A tyrosine on one of the target's strands lies amid the site considered here, with helices and loops nearby. The target is a PqqD family chaperone of lasso peptide biosynthesis from Actinomycetes, possibly just one domain of it, and the binder is a nanobody. Every structure and outcome below is computed, and none comes from measurement.

Target sequence: MSYRLNPRVCATDTDTGMVLLDKRSGRYFELNAAGRLVLRILLDGRGPRQAAQALVAGTSVPAADADRDVVAFLDTLRSRGLVIQP

Starting nanobody: QVQLVESGGGLVQAGGSLRLSCAVSGRTLSTSASGWFRQAPGKEREFVATISGSGDRTLYADSVKGRFTISRDTAKNMVFLQMNSLKIEDTALYYCAVDRVEATPFGTIPEPDIYWGQGTQVTVSS

The two are predicted to dock like this:
């Protein structure tokens, strides 16, 4: 399973995270460091479980919540058309 | 309750300038992206200009680049659109918009719906 950014989306690293810009709608998605980490892992072709494990290891996100939070985040990214799964 | 009140519209000759203002209550602009959209008769509402919640990123529709400038005053919680070199095709109802956002473990993510003002009419005559 791999995910790709929708071609209409511009992703830019920031000092504190990442900004996704949907160029069609002009809307911004301002990710923090945890969001950047998860998105990078998913775009590298790794799965939600691996993203959750990295999140627990590298941030203050509680382990009890990490898998649920990653799945919910991915669902949001897909439903908003920011990422696609060929 | 979030309220958006636009002002500054009116009738102006082509080549002229107008400045639109949007007073925002019920939401702090420093945490929400905001912008201006417009709708001409018989057309769909289109994006004109947006500014990120952090204020460091702006985006303009190609049709207005170089002529329009979005800005804001976060202390007064206001968004502005300076419109210069106006053309007849800029005639439209102009809406202020502010993202409805929710804090998540991964950042501030806008909901599909956004807050809209009622609009202010801009009419450009030859």
């Amino acid at each position: 399973m791999s995910y790709r950014l929708n071609p209409r989306v511009c992703a830019t690293d920031t000092d504190t995270g990442m900004v996704l810009l949907d160029k069609r709608s002009g809307r911004y998605f301002e990710l923090n460091a945890a969001g950047r980490l998860v998105l990078r892992i998913l775009l590298d072709g790794r799965g939600p479980r691996q993203a959750a494990q990295a999140l627990v290891a590298g941030t203050s996100v509680p382990a009890a919540d990490a898998d649920r939070d990653v799945v919910a985040f991915l669902d949001t990214l897909r439903s908003r058309g920011l990422v696609i799964q060929p | 309750q979030v309220q958006l009140v636009e002002s500054g519209g009116g009738l102006v000759q082509a080549g002229g300038s107008l400045r639109l203002s949007c007073a925002v209550s019920g939401r702090t602009l420093s945490t929400s992206a905001s912008g201006w959209f417009r709708q001409a008769p018989g057309k769909e509402r289109e994006f004109v200009a947006t500014i990120s919640g952090s204020g460091d990123r702006t985006l303009y529709a190609d049709s207005v680049k170089g002529r329009f400038t979005i800005s804001r005053d976060t202390a007064k919680n206001m968004v502005f659109l300076q419109m210069n070199s106006l053309k007849i095709e800029d005639t439209a109802l102009y809406y202020c918009a502010v993202d409805r956002v929710e804090a998540t473990p991964f950042g501030t993510i806008p909901e599909p719906d956004i807050y809209w003002g009622q609009g202010t009419q801009v009419t450009v005559s030859s």

Residues are numbered sequentially along each chain, not by an antibody scheme. All mutations are in the binder. Each candidate is made from, and compared with, the working design, the best one up to that point.

## Candidate 1

What does D99R/P105L do in CDR3?

Result: It scores far below the working design, with no reliable placement on the target. Binder D99 forms a salt bridge with target R27, and P105 a backbone hydrogen bond with target N32. Arginine at 99 would set like charges together, a plausible cause, though the two mutations are not separated.

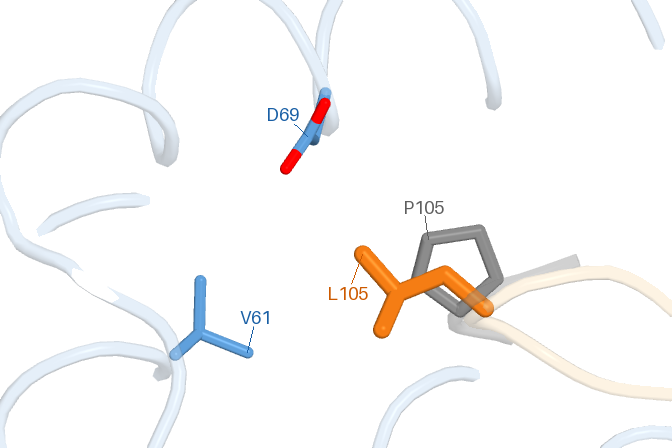
P105L is shown with target V61 and D69; in close-ups the old side chain is gray, the new one orange and target residues blue. The close-ups each come from a single predicted structure, whose polar contacts are dashed; only those that persist from model to model count as bonds in the text.

## Candidate 2

How does T50W fare in CDR2?

Result: The calculation strongly disfavors it and settles on no pose. Threonine rests against target G26 and hydrogen-bonds to its backbone and to Y28. Tryptophan lacks the hydroxyl and is probably too large for so close an approach.

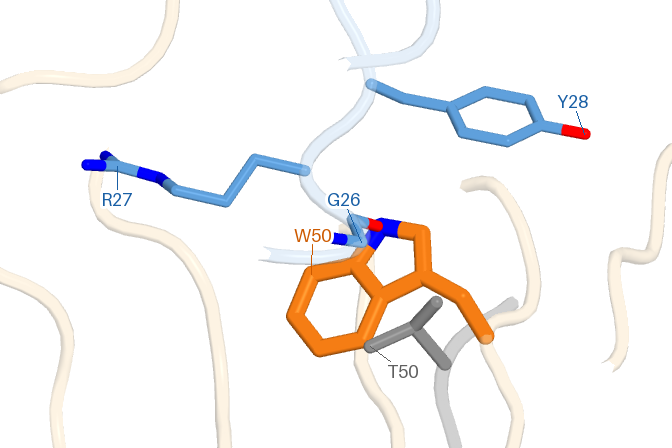
T50W is shown with target G26, R27 and Y28.

## Candidate 3

What follows from P110G/P112S in CDR3?

Result: The modelled interface deteriorates sharply, leaving the binding geometry uncertain. Binder P110 lies against target Y28 and F29, and P112 against target R80. Replacing both prolines removes nonpolar surface and may loosen the loop.

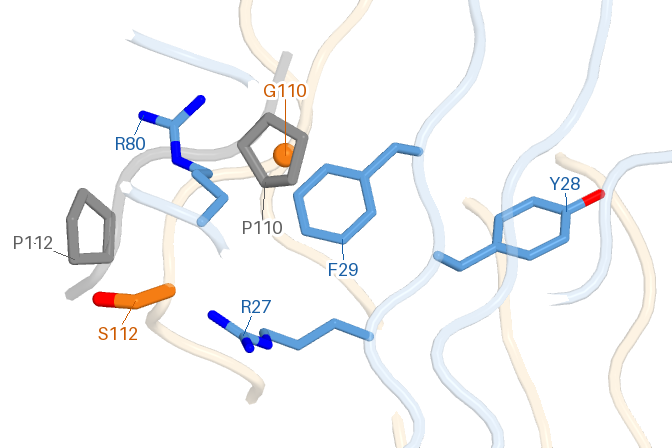
P110G/P112S is shown with target R27, Y28, F29 and R80.

## Candidate 4

And P110L, on its own?

Result: It is expected to reduce affinity greatly, and no dependable complex emerges. Leucine is nonpolar too, so proline's compact ring or backbone restraint may be what suits target Y28 and F29.

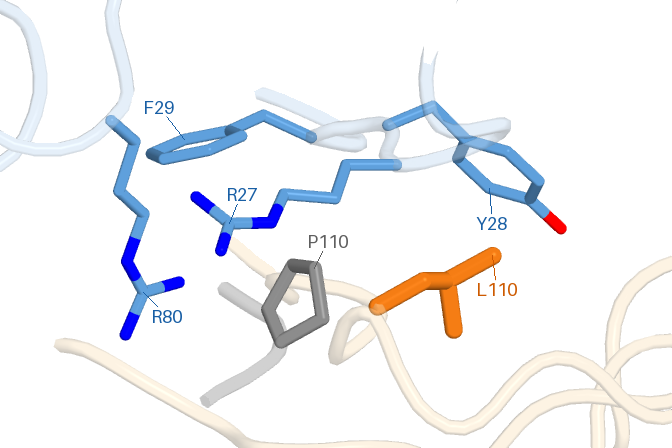
P110L is shown with target R27, Y28, F29 and R80.

## Candidate 5

What is the effect of G107V in CDR3?

Result: It scores far lower and cannot be placed with confidence. Glycine only grazes target E30, L31 and N32, but its neighbors, binder F106 and T108, pair backbones with target N32 and E30. Valine may crowd or distort this stretch.

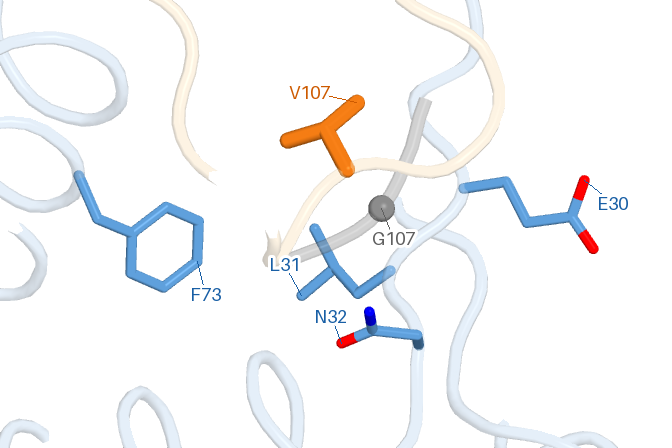
G107V is shown with target E30, L31, N32 and F73.

## Candidate 6

How does CDR2 respond to S52Y/R57Y?

Result: The modelled interaction gets much weaker, without a trustworthy pose. Both original residues touch target Y28, and binder R57 also reaches target T12. The new rings may overfill this space, though either could be responsible.

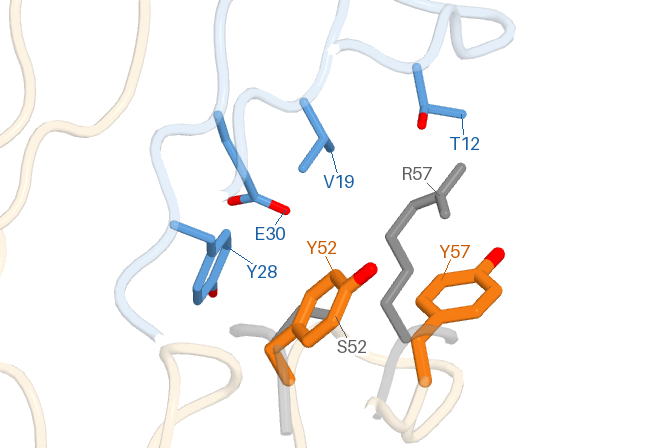
S52Y/R57Y is shown with target T12, V19, Y28 and E30.

## Candidate 7

What happens with P110I?

Result: It falls far below the working design, its placement unresolved. Like leucine, isoleucine does not stand in for proline beside target Y28 and F29, which suggests that shape matters more than hydrophobicity here.

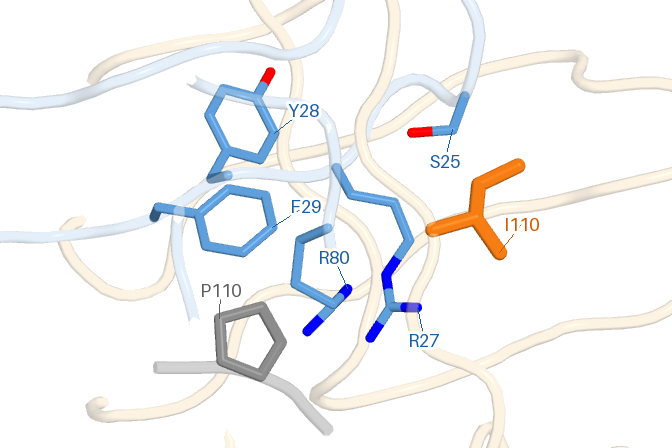
P110I, laid onto the working design's pose, is shown with target S25, R27, Y28, F29 and R80.

## Candidate 8

Where does T50Y leave the design?

Result: It is heavily disfavored by the calculation, which finds no convincing complex. Tyrosine has a hydroxyl, but at the end of a long ring, probably too far out to reproduce threonine's bonds to target G26 and Y28.

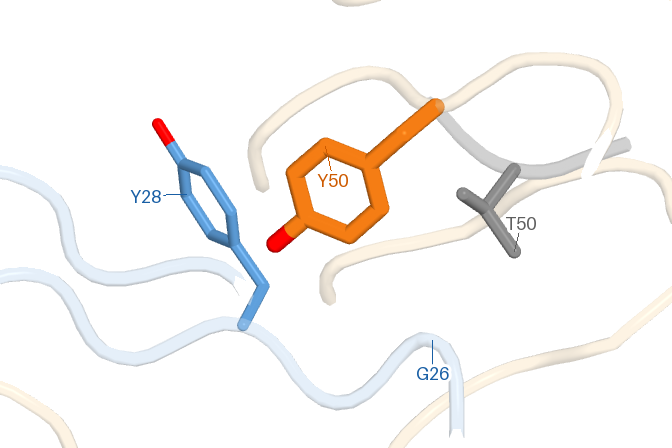
T50Y is shown with target G26 and Y28.

## Candidate 9

What does P105R do in CDR3?

Result: The modelled interface improves, and this becomes the working design. Arginine keeps the backbone hydrogen bond to target N32, adds contact with target V61 and D69, and forms salt bridges with target D65 and D69. Its long, positive side chain appears to complement an acidic patch that proline leaves unused.

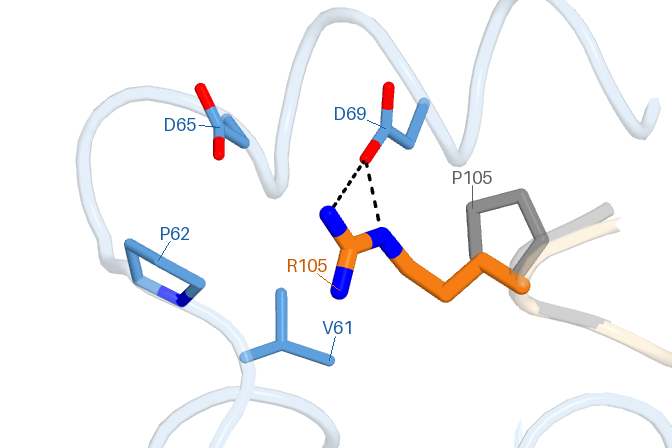
P105R is shown with target V61, P62, D65 and D69.

## Candidate 10

How does D99G compare?

Result: Predicted affinity drops steeply, and the pose becomes uncertain. Glycine removes the salt bridge to target R27 without adding a repelling charge, suggesting that the acidic side chain itself is valuable.

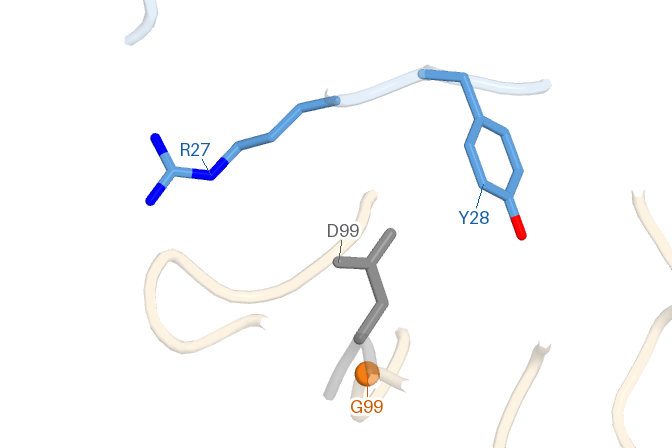
D99G is shown with target R27 and Y28.

## Candidate 11

What comes of F106Y in CDR3?

Result: It scores below the working design. Phenylalanine sits in a largely nonpolar pocket of target A34, G35, V38, L55, D69, V70 and F73. Tyrosine keeps the backbone bond to target N32 but loses touch with V38 and V70, probably because its hydroxyl suits the pocket poorly.

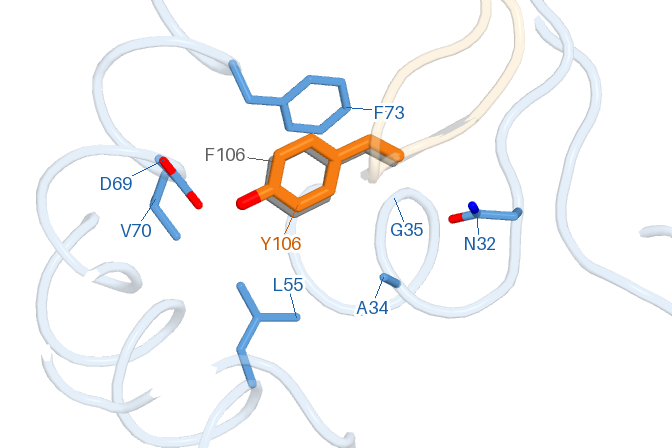
F106Y is shown with target N32, A34, G35, L55, D69, V70 and F73.

## Candidate 12

And F106S at the same position?

Result: The modelled interaction weakens greatly, with no credible placement. Small, polar serine would leave the pocket mostly empty, which may explain why it fares worse than tyrosine.

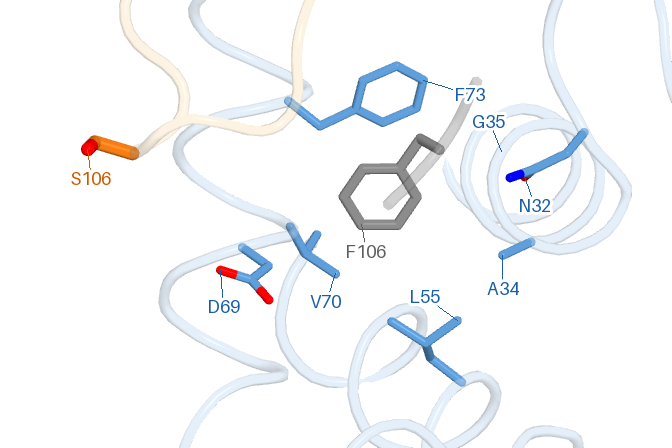
F106S, laid onto the working design's pose, is shown with target N32, A34, G35, L55, D69, V70 and F73.

## Candidate 13

What does S52G change in CDR2?

Result: The modelled interface deteriorates markedly. Serine rests against target Y28, whereas glycine hardly reaches it, and binder T50 also loses its hydrogen bonds to Y28. This small side chain seems to help hold CDR2 in position.

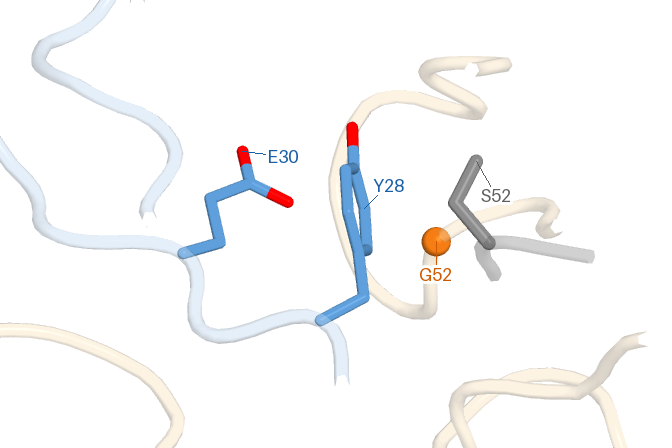
S52G is shown with target Y28 and E30.

## Candidate 14

How does D56G/T108V, spanning CDR2 and CDR3, fare?

Result: It is expected to enhance affinity, and both mutations are carried forward. Position 56 has no lasting target contact before or after, and valine retains threonine's backbone pairing with target E30. Binder S54 gains a backbone hydrogen bond to E30. CDR2 may have adjusted, but neither mutation can be credited alone.

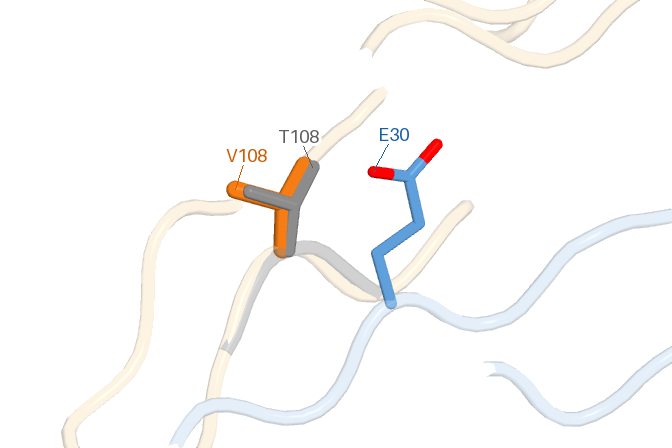
T108V is shown with target E30.

## Candidate 15

What follows from T50N/V108G?

Result: It scores far below the working design. Asparagine still bonds to the backbone of target G26 and touches target Y28, but loses the packing against G26 and the hydrogen bonds to Y28. Binder L59 loses its backbone bond to Y28, and binder F47 its contact with target R24. Glycine keeps the pairing with target E30, so the visible losses point toward position 50, although added flexibility at 108 could contribute.

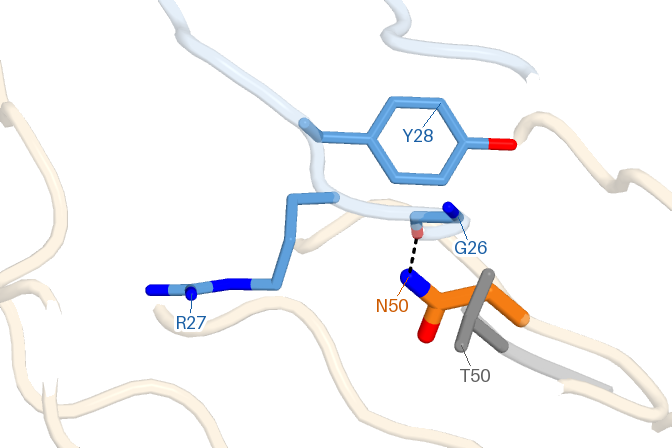
T50N is shown with target G26, R27 and Y28.

## Candidate 16

What is the effect of R57H in CDR2?

Result: The calculation disfavors it. In the working design, arginine lies against target V19 and makes a backbone hydrogen bond with target Y28, while histidine merely brushes Y28. Binder F47 loses contact with target R24 and S25, though binder D99 gains packing against target R27. Arginine's reach probably matters.

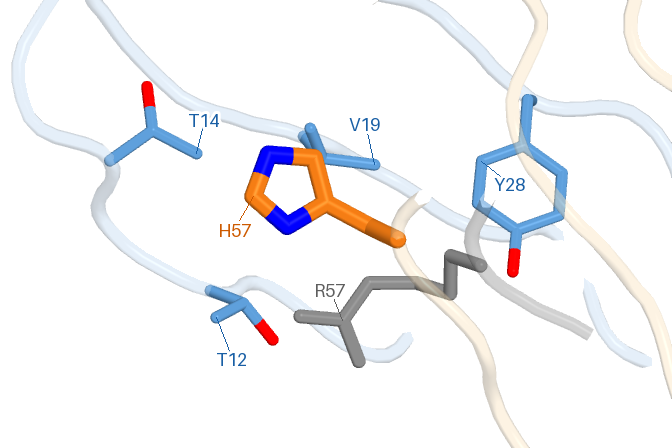
R57H is shown with target T12, T14, V19 and Y28.

## Candidate 17

How does E111Q in CDR3 compare?

Result: It scores about level with the working design and is not kept. The backbone hydrogen bond to target R27 persists, though binder F47 loses contact with target R24. The charge at 111 appears dispensable.

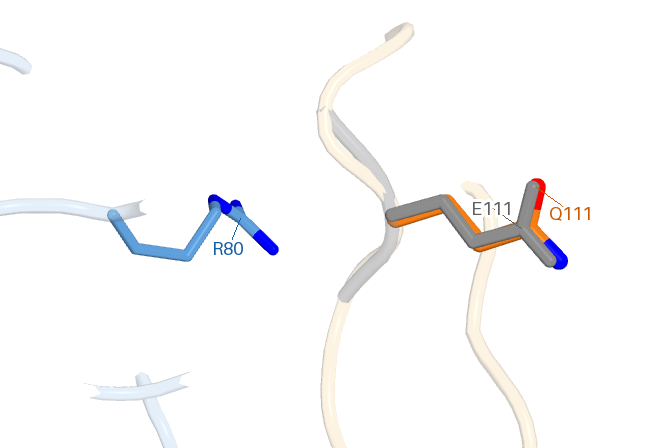
E111Q is shown with target R80.

## Candidate 18

What does I114L do in CDR3?

Result: The modelled interaction gets stronger, and the mutation is kept. Both isomers lie against target R27, so the local contacts do not explain the gain. Binder L59 newly touches target G26 and Y28, perhaps through a small shift of the whole nanobody.

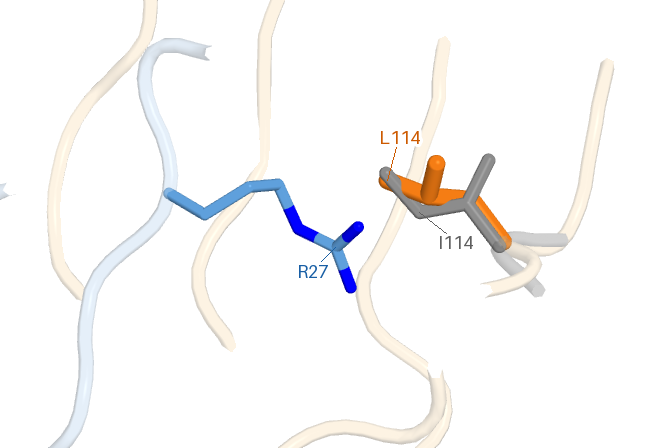
I114L is shown with target R27.

## The final design

The best design carries D56G/P105R/T108V/I114L. It scores far above the start, and its interface is predicted with confidence.

Final nanobody: QVQLVESGGGLVQAGGSLRLSCAVSGRTLSTSASGWFRQAPGKEREFVATISGSGGRTLYADSVKGRFTISRDTAKNMVFLQMNSLKIEDTALYYCAVDRVEATRFGVIPEPDLYWGQGTQVTVSS

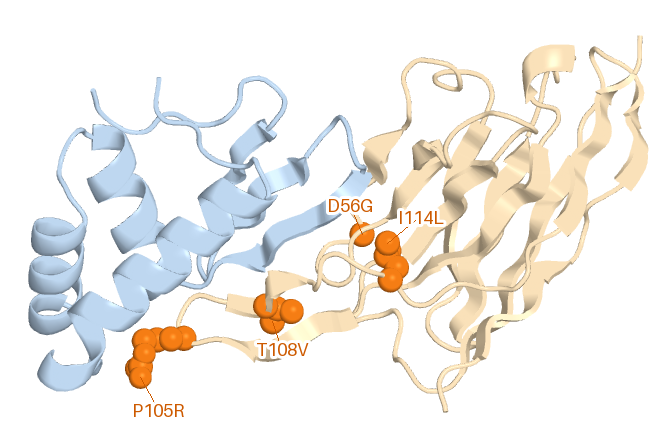
The whole final complex is shown with the target pale blue, the binder pale orange and side chains that differ from the start as orange spheres.

The predictions favor a binder that closely surrounds target Y28. Binder T50 and S52 supply small hydroxyl side chains there, R57 a long one, and P110 a compact ring that also meets target F29. Every candidate altering these positions scores lower, so the calculation argues against aromatic bulk at 50, glycine at 52, histidine at 57, and leucine or isoleucine at 110.

Along CDR3, the predictions favor phenylalanine at 106 for the nonpolar pocket, with no added hydroxyl, and glycine over valine at 107, between the backbone pairings with target N32 and E30. Valine at 108 and glycine at 56 are supported only together. Leucine is preferred to isoleucine at 114, while 111 tolerates a neutral amide. Charge is best matched locally in these models: aspartate at 99 facing target R27, neither removed nor reversed, and arginine at 105 facing target D65 and D69.